# Fitting a nanobody to a PhiE125 gp8 family phage protein

How does a binder grip a surface where acidic, basic and hydrophobic side chains lie close together? Covering a greasy patch pays, but burying a charge beside it costs energy unless a partner replaces the lost water. Our target, a PhiE125 gp8 family phage protein from Actinomycetes, poses this problem across its helices, strands and loops.

Target sequence: MSIVTLAEAKKQLRIDVSDTSDDDELQEYVDAITGVVEDYKKEIIEARQISQDLDLCGRRRFRLWRVPVISLVSIATFDGSTTWDVANMRTDPETGLVRVLSGPPVSGAVEVVYQAGYTTVPNRYKRGALVILQHNWETQRGKGGPVRGGVIGPEEVHPRFFYSIPRKALEWLGAPRPVVG

Starting nanobody: EVQLVESGGGVVQPGRSLRLSCAASGFLIRDSLMHWVRQAPGKGLEWIGNIDSEGIREYNPSLKSLVTISRDDSTNTLYLQMNSLRAEDTAIYYCAKSPGGGYVGRSFLLFDYWGKGTLVTVSS

Folding the sequences together gives this model.
Amino acid sequence: MSIVTLAEAKKQLRIDVSDTSDDDELQEYVDAITGVVEDYKKEIIEARQISQDLDLCGRRRFRLWRVPVISLVSIATFDGSTTWDVANMRTDPETGLVRVLSGPPVSGAVEVVYQAGYTTVPNRYKRGALVILQHNWETQRGKGGPVRGGVIGPEEVHPRFFYSIPRKALEWLGAPRPVVG
Amino acid sequence: EVQLVESGGGVVQPGRSLRLSCAASGFLIRDSLMHWVRQAPGKGLEWIGNIDSEGIREYNPSLKSLVTISRDDSTNTLYLQMNSLRAEDTAIYYCAKSPGGGYVGRSFLLFDYWGKGTLVTVSS
């Protein structure tokens, strides 16, 4: 699961697609890069389903914390005894604000299930991701690269690396969303 | 010093339920992105899901197990509730922490702390 493919990473690194000698290691970078970009941007980019628990007291407005919102899927109490028809609601994709336009307000301890991210990932995010991936790939294979450390898996200490984000990638990605409380 | 200690594993019959615990120390789980991961015999690591600092949960869409992740901030403990257990749920279950508050994702490269794991065996 990633906003870029192994083939796209190879193209960025000028590695022949038929050269599979580093595929396992490169795949780890491909798998990690989505989280790095999403953390910087403070938004979901790779579209996915989100479950958010809320405790509401008769509200006609409430906020989803993962944006941009593609669609509401369901709202129900945890025991399923009460459900709300999401067709009666409108969501601002960019802010996550949900408004109940008709029917009862939302009350109780509920699970809100929704889709967030981009149906089509903007090319600039893919470009920025590839620049970050290349920077980290190249610096980890030479001296002066990112500090590696940490524990991965039950019995092995693996390098944990910090993704440094080069200025060129920031030009592709743009500013992060403001952190909202 | 950061520590994660899983407990609650054991031998259970198919169709039963089990709740695993992960006691955290050295940091607040309420401020963290916490994960459950498992490894079946002879298999690689499989990400189960996470819960972030805002209580948002994500689950592996390829996972067919009936699971729920929760936490108790007063005891600094992460939970994995597993229902309708099947033989293929037999695995060592780990909790893990990543450095981000909700976005640094599901890559094992980005988990900075892991527990020792707890074994769950589902058999008749």

All structures here are predicted, and the binding outcomes are computed from them rather than measured. Each candidate modifies the working design, the best so far.

## R106Y and D112E

In the binder's CDR3 loop, R106 forms a salt bridge with target E46 near target R48, and D112 pairs with target R160. How does a candidate with R106Y and D112E stack up against the starting design?

Result: Far behind it in predicted binding. The candidate finds no reliable pose. Both substitutions alter salt-bridging residues, so this comparison cannot divide the blame.

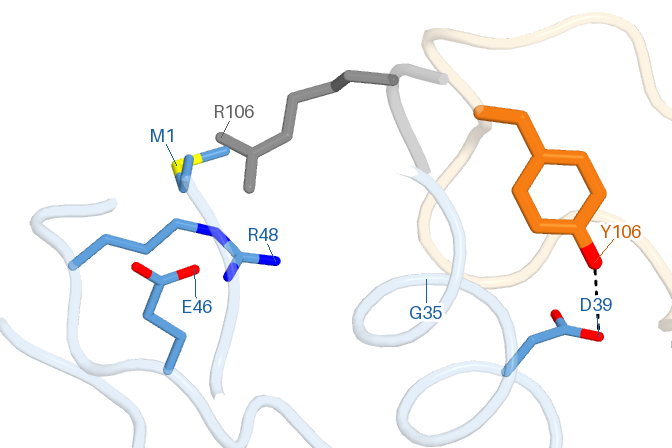
R106Y, with the old side chain gray, the new one orange and target residues including E46 and R48 blue. The close-ups each come from a single predicted structure, whose polar contacts are dashed; some don't hold up in repeat predictions, and the text doesn't count them.

## Y103Q and Y113K

In CDR3, Y103 lies against target E38, D39, K42, E43, I44 and R66 and hydrogen-bonds to the K42 backbone. Binder Y113 has no steady contact. Do Y103Q and Y113K weaken binding?

Result: Yes, predicted binding falls sharply, and the placement becomes uncertain. Losing the well-surrounded aromatic ring is the likelier cause, though neither substitution is isolated.

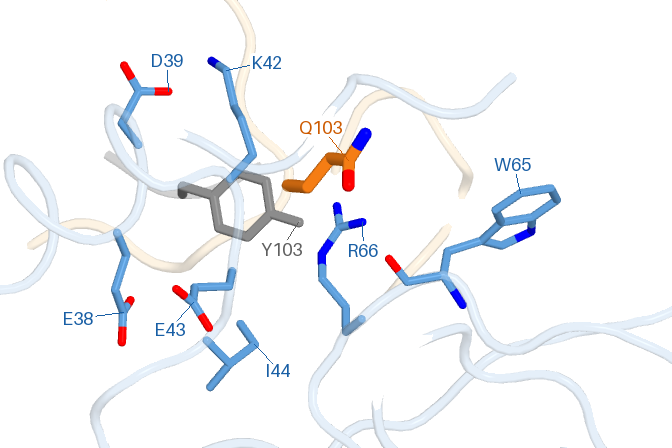
Y103Q laid onto the earlier pose, near target D39, K42 and R66.

## V104S and D112E

CDR3 residue V104 grazes target G35 and D39, while D112 pairs with target R160. Are V104S and D112E together favourable or unfavourable?

Result: Favourable, by prediction, and both enter the working design. The pose shifts. S104 sits against target G35 and E38, hydrogen-bonds to E38 and R48, and makes a backbone hydrogen bond with D39. Binder G55 gains a backbone pairing with target D53, while E112 gives up the R160 bridge. A hydroxyl plausibly suits these polar surroundings, but the credit belongs to the pair.

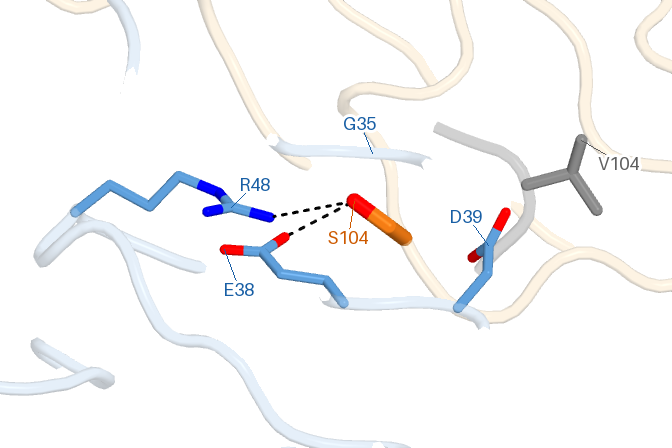
V104S near target G35, E38, D39 and R48, with the old binder laid onto the new pose.

## G102S and R106Y

In CDR3, G102 just brushes target D39. R106 now rests against target T34 and R48 while bridging to E46. Is a candidate with G102S and R106Y better, worse or the same?

Result: Much worse, as modelled, with no dependable pose. Suspicion falls on R106Y, shared with an earlier setback, although G102S could contribute.

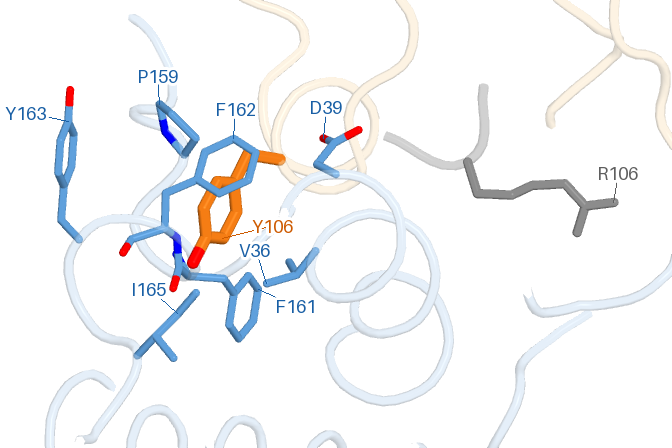
R106Y laid onto the earlier pose, with target V36, D39, F161 and F162.

## R106Y

Now take R106Y alone, replacing the binder arginine that meets target T34, E46 and R48. Should we prioritize making it?

Result: No, predicted binding falls steeply. This substitution is enough to leave the pose unresolved, probably because neutral tyrosine cannot replace the charge pairing with target E46.

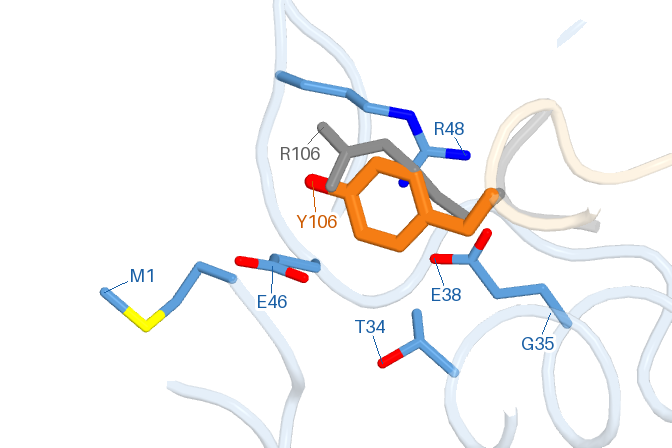
R106Y beside target T34, E38, E46 and R48.

## E58P and S104G

In CDR2, E58 lies against target I50 and forms a salt bridge with R48. Binder S104 hydrogen-bonds to target E38, D39 and R48. Could E58P with S104G boost binding?

Result: No, the pair is expected to reduce it greatly, and no convincing complex emerges. Proline removes a charge and constrains the backbone, while glycine removes a hydroxyl and adds flexibility. Either could be responsible.

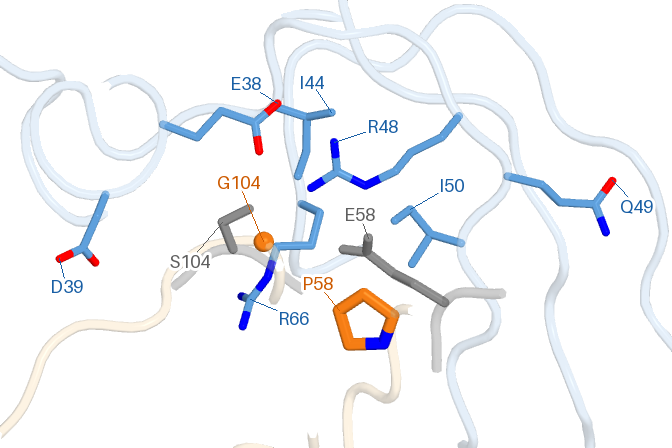
S104G and E58P with target E38, D39, R48 and I50.

## I56L

CDR2 residue I56 nestles against target Q52, W65 and R66. How does its isomer, introduced by I56L, compare?

Result: It falls behind the working design in predicted binding. In a shifted pose, L56 touches target I50 and R66, leaving Q52 and W65, and binder G55 loses its backbone bond to target D53. Moving the side chain's branch point may disturb CDR2's alignment with the target strand.

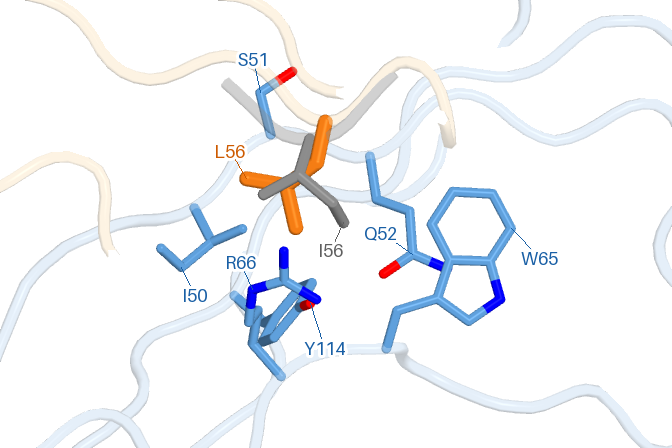
I56L among target I50, Q52, W65 and R66.

## I56V

I56V trims a carbon from the same binder isoleucine, which touches target Q52, W65 and R66. Does it weaken binding?

Result: No, it strengthens predicted binding and joins the working design. V56 keeps the same partners, though binder E54 loses its salt bridge to target R66. Valine branches at the beta carbon like isoleucine, which may preserve the fit, but the contacts do not explain a gain.

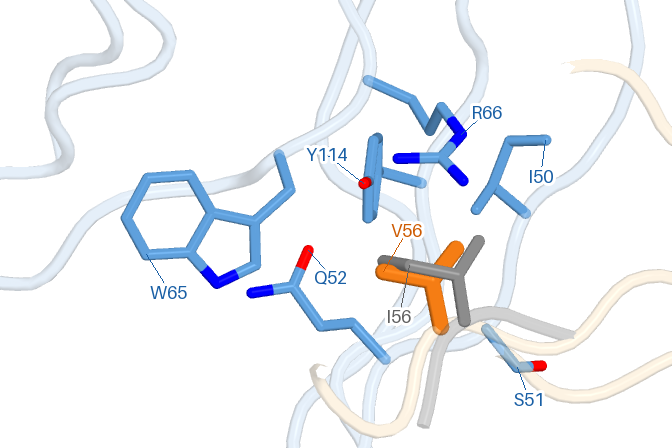
I56V among target Q52, W65 and R66.

## G102S and F108P

Back in CDR3, G102 only skims target D39, and F108 has no lasting contact. Are G102S and F108P favourable or unfavourable?

Result: Favourable in the prediction, so both are carried forward. Neither new residue engages the target much, yet the pose shifts. Binder S107 and L110 gain contact with target A32, and framework L45 with target P154. Meanwhile, binder Y103 loses backbone hydrogen bonds to target D39 and R66, and S104 eases off target E38. The pair may act by reshaping the loop.

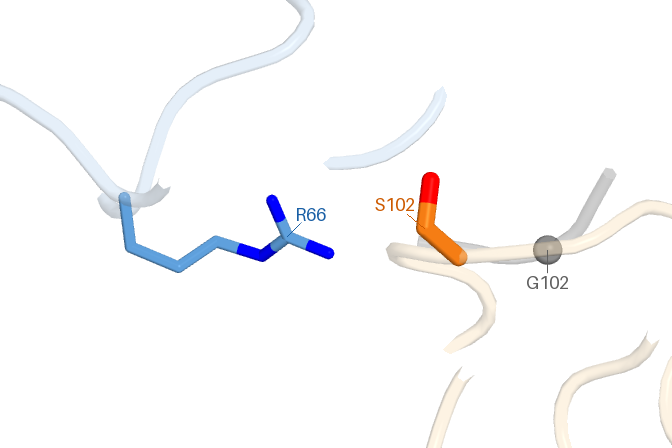
G102S with target R66.

## R106S

Binder R106 still pairs with target E46 and lies against R48, despite their like charges. Is R106S better, worse or the same?

Result: Far worse for computed binding, with no settled pose. Any relief from repulsion by target R48 seems outweighed by losing the salt bridge and the long side chain's packing.

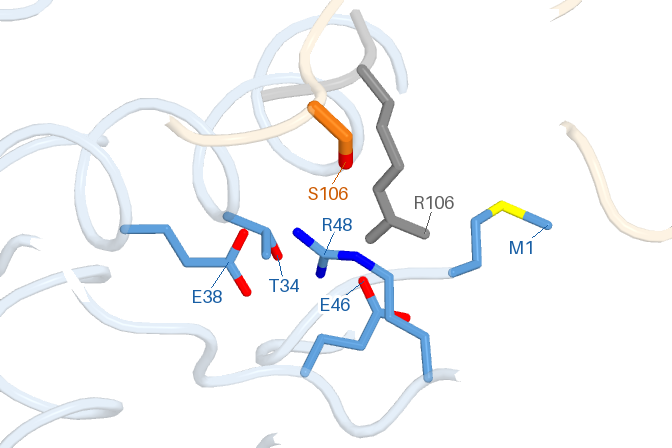
R106S near target T34, E46 and R48.

## Y103N

Binder Y103 contacts target E38, D39, K42, E43 and R66 and bonds to the K42 backbone. Does Y103N deserve priority?

Result: No, predicted binding drops heavily. N103 hydrogen-bonds to target R66 and the D39 backbone, but loses the K42 bond and most of the packing. New hydrogen bonds apparently cannot replace tyrosine's reach and broad ring, which also fits the Y103Q candidate.

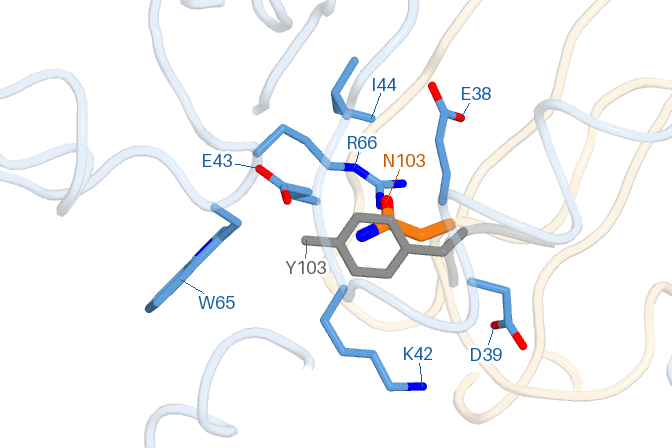
Y103N among target D39, K42, E43 and R66.

## S104I and L109D

In CDR3, S104 now only grazes target G35 and D39, while L109 rests against target E28, H158 and F161. Could S104I with L109D boost binding?

Result: No, a large reduction is predicted. I104 meets target E38 and I44, while D109 trades leucine's packing for a negative charge near target E28. Binder G55 and Y103 lose their bonds to the target backbone. Repulsion at 109 and crowding at 104 are both plausible causes.

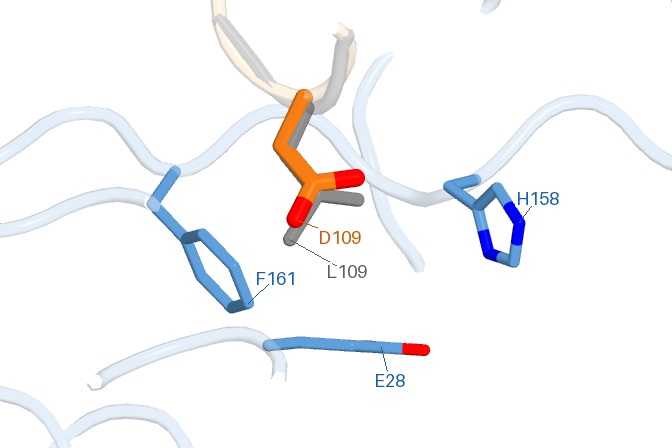
L109D beside target E28, H158 and F161.

## R106K

Binder R106 bridges to target E46 and leans on R48, and R106K retains its positive charge. Where does this candidate stand against the working design?

Result: Behind it in modelled binding, though the loss is milder than with serine or tyrosine. K106 stays near target R48 without bridging to E46, and binder G55 loses its bond to target D53. Arginine's flat guanidinium group likely offers a geometry that charge alone cannot supply.

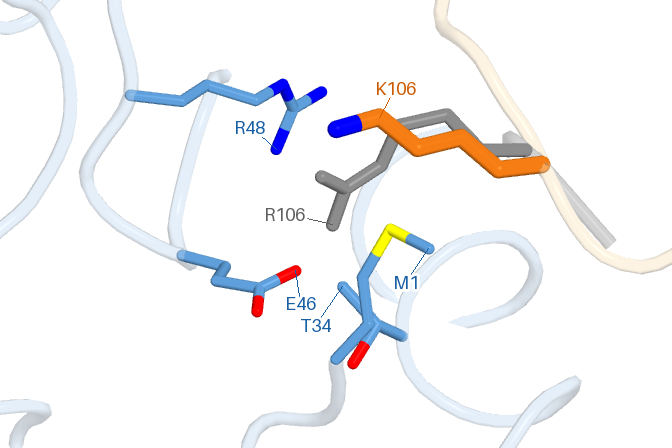
R106K near target T34, E46 and R48.

## V56Y

Binder V56 sits against target Q52, W65 and R66. Does placing an aromatic ring here with V56Y weaken binding?

Result: Yes, severely, according to the prediction. Y56 keeps those neighbours, but binder G55 loses its bond to target D53, and binder R57 loses its packing against target S51 and its salt bridge with E111. The extra bulk may pry CDR2 from the strand.

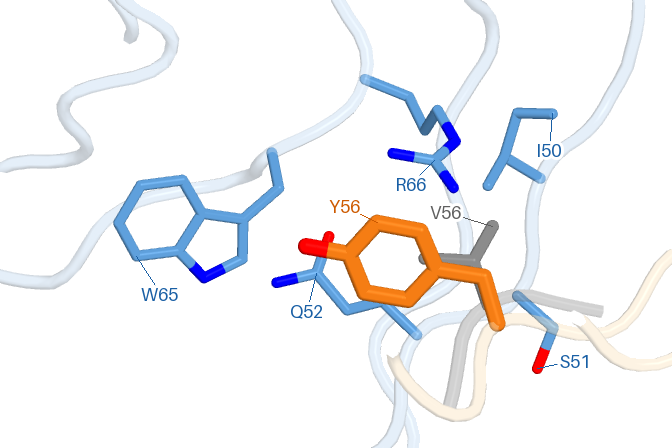
V56Y among target S51, Q52, W65 and R66.

## V56I

V56I restores the binder's original isoleucine where valine touches target Q52, W65 and R66. With CDR3 since altered, is this favourable or unfavourable?

Result: Neither; predicted binding looks about level, and valine stays. I56 has the same partners, although binder E54 loses contact with target W65. Valine's earlier advantage may depend on the surrounding design.

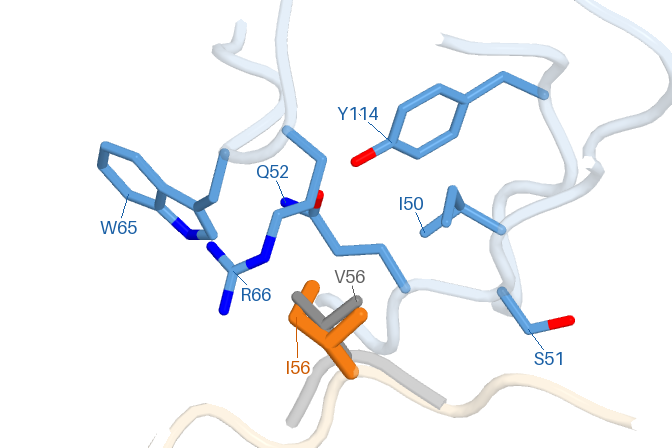
V56I among target Q52, W65 and R66.

## What this target wants

The best design carries I56V, G102S, V104S, F108P and D112E. It is predicted to bind far better than the start, with a confidently modelled interface.

Final sequence: EVQLVESGGGVVQPGRSLRLSCAASGFLIRDSLMHWVRQAPGKGLEWIGNIDSEGVREYNPSLKSLVTISRDDSTNTLYLQMNSLRAEDTAIYYCAKSPGGSYSGRSPLLFEYWGKGTLVTVSS

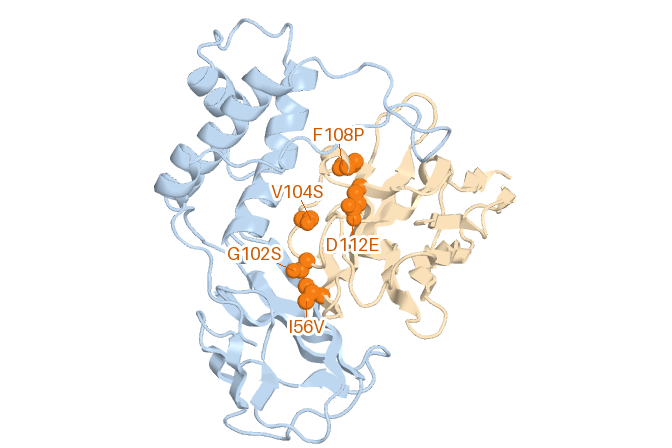
The final complex, with the target pale blue, the binder pale orange and side chains that differ from the start as orange spheres.

In CDR3, the predictions favor tyrosine at 103, spreading across target E38, D39, K42, E43 and R66, and arginine at 106, paired with target E46. Binder L109 and L110 supply hydrophobic contact around target A32, F161 and F162. Serines at 102 and 104, proline at 108 and glutamate at 112 arrive in pairs, so their individual worth is unknown.

In CDR2, they favor a compact, beta-branched valine or isoleucine at 56, with the G55 and R57 backbones bonded to target D53 and S51. Complementary charges surround this pairing: binder D52 and E54 meet target R66, binder E58 meets target R48, and binder R57 meets target D53 and E111. Framework L45, Y94 and W114 cover target P154.

The predictions argue against replacing binder R106, even with lysine, shrinking Y103 to an amide, or putting leucine or tyrosine at 56. Proline at 58, glycine or isoleucine at 104 and aspartate at 109 also warrant caution, though that evidence comes only from paired substitutions.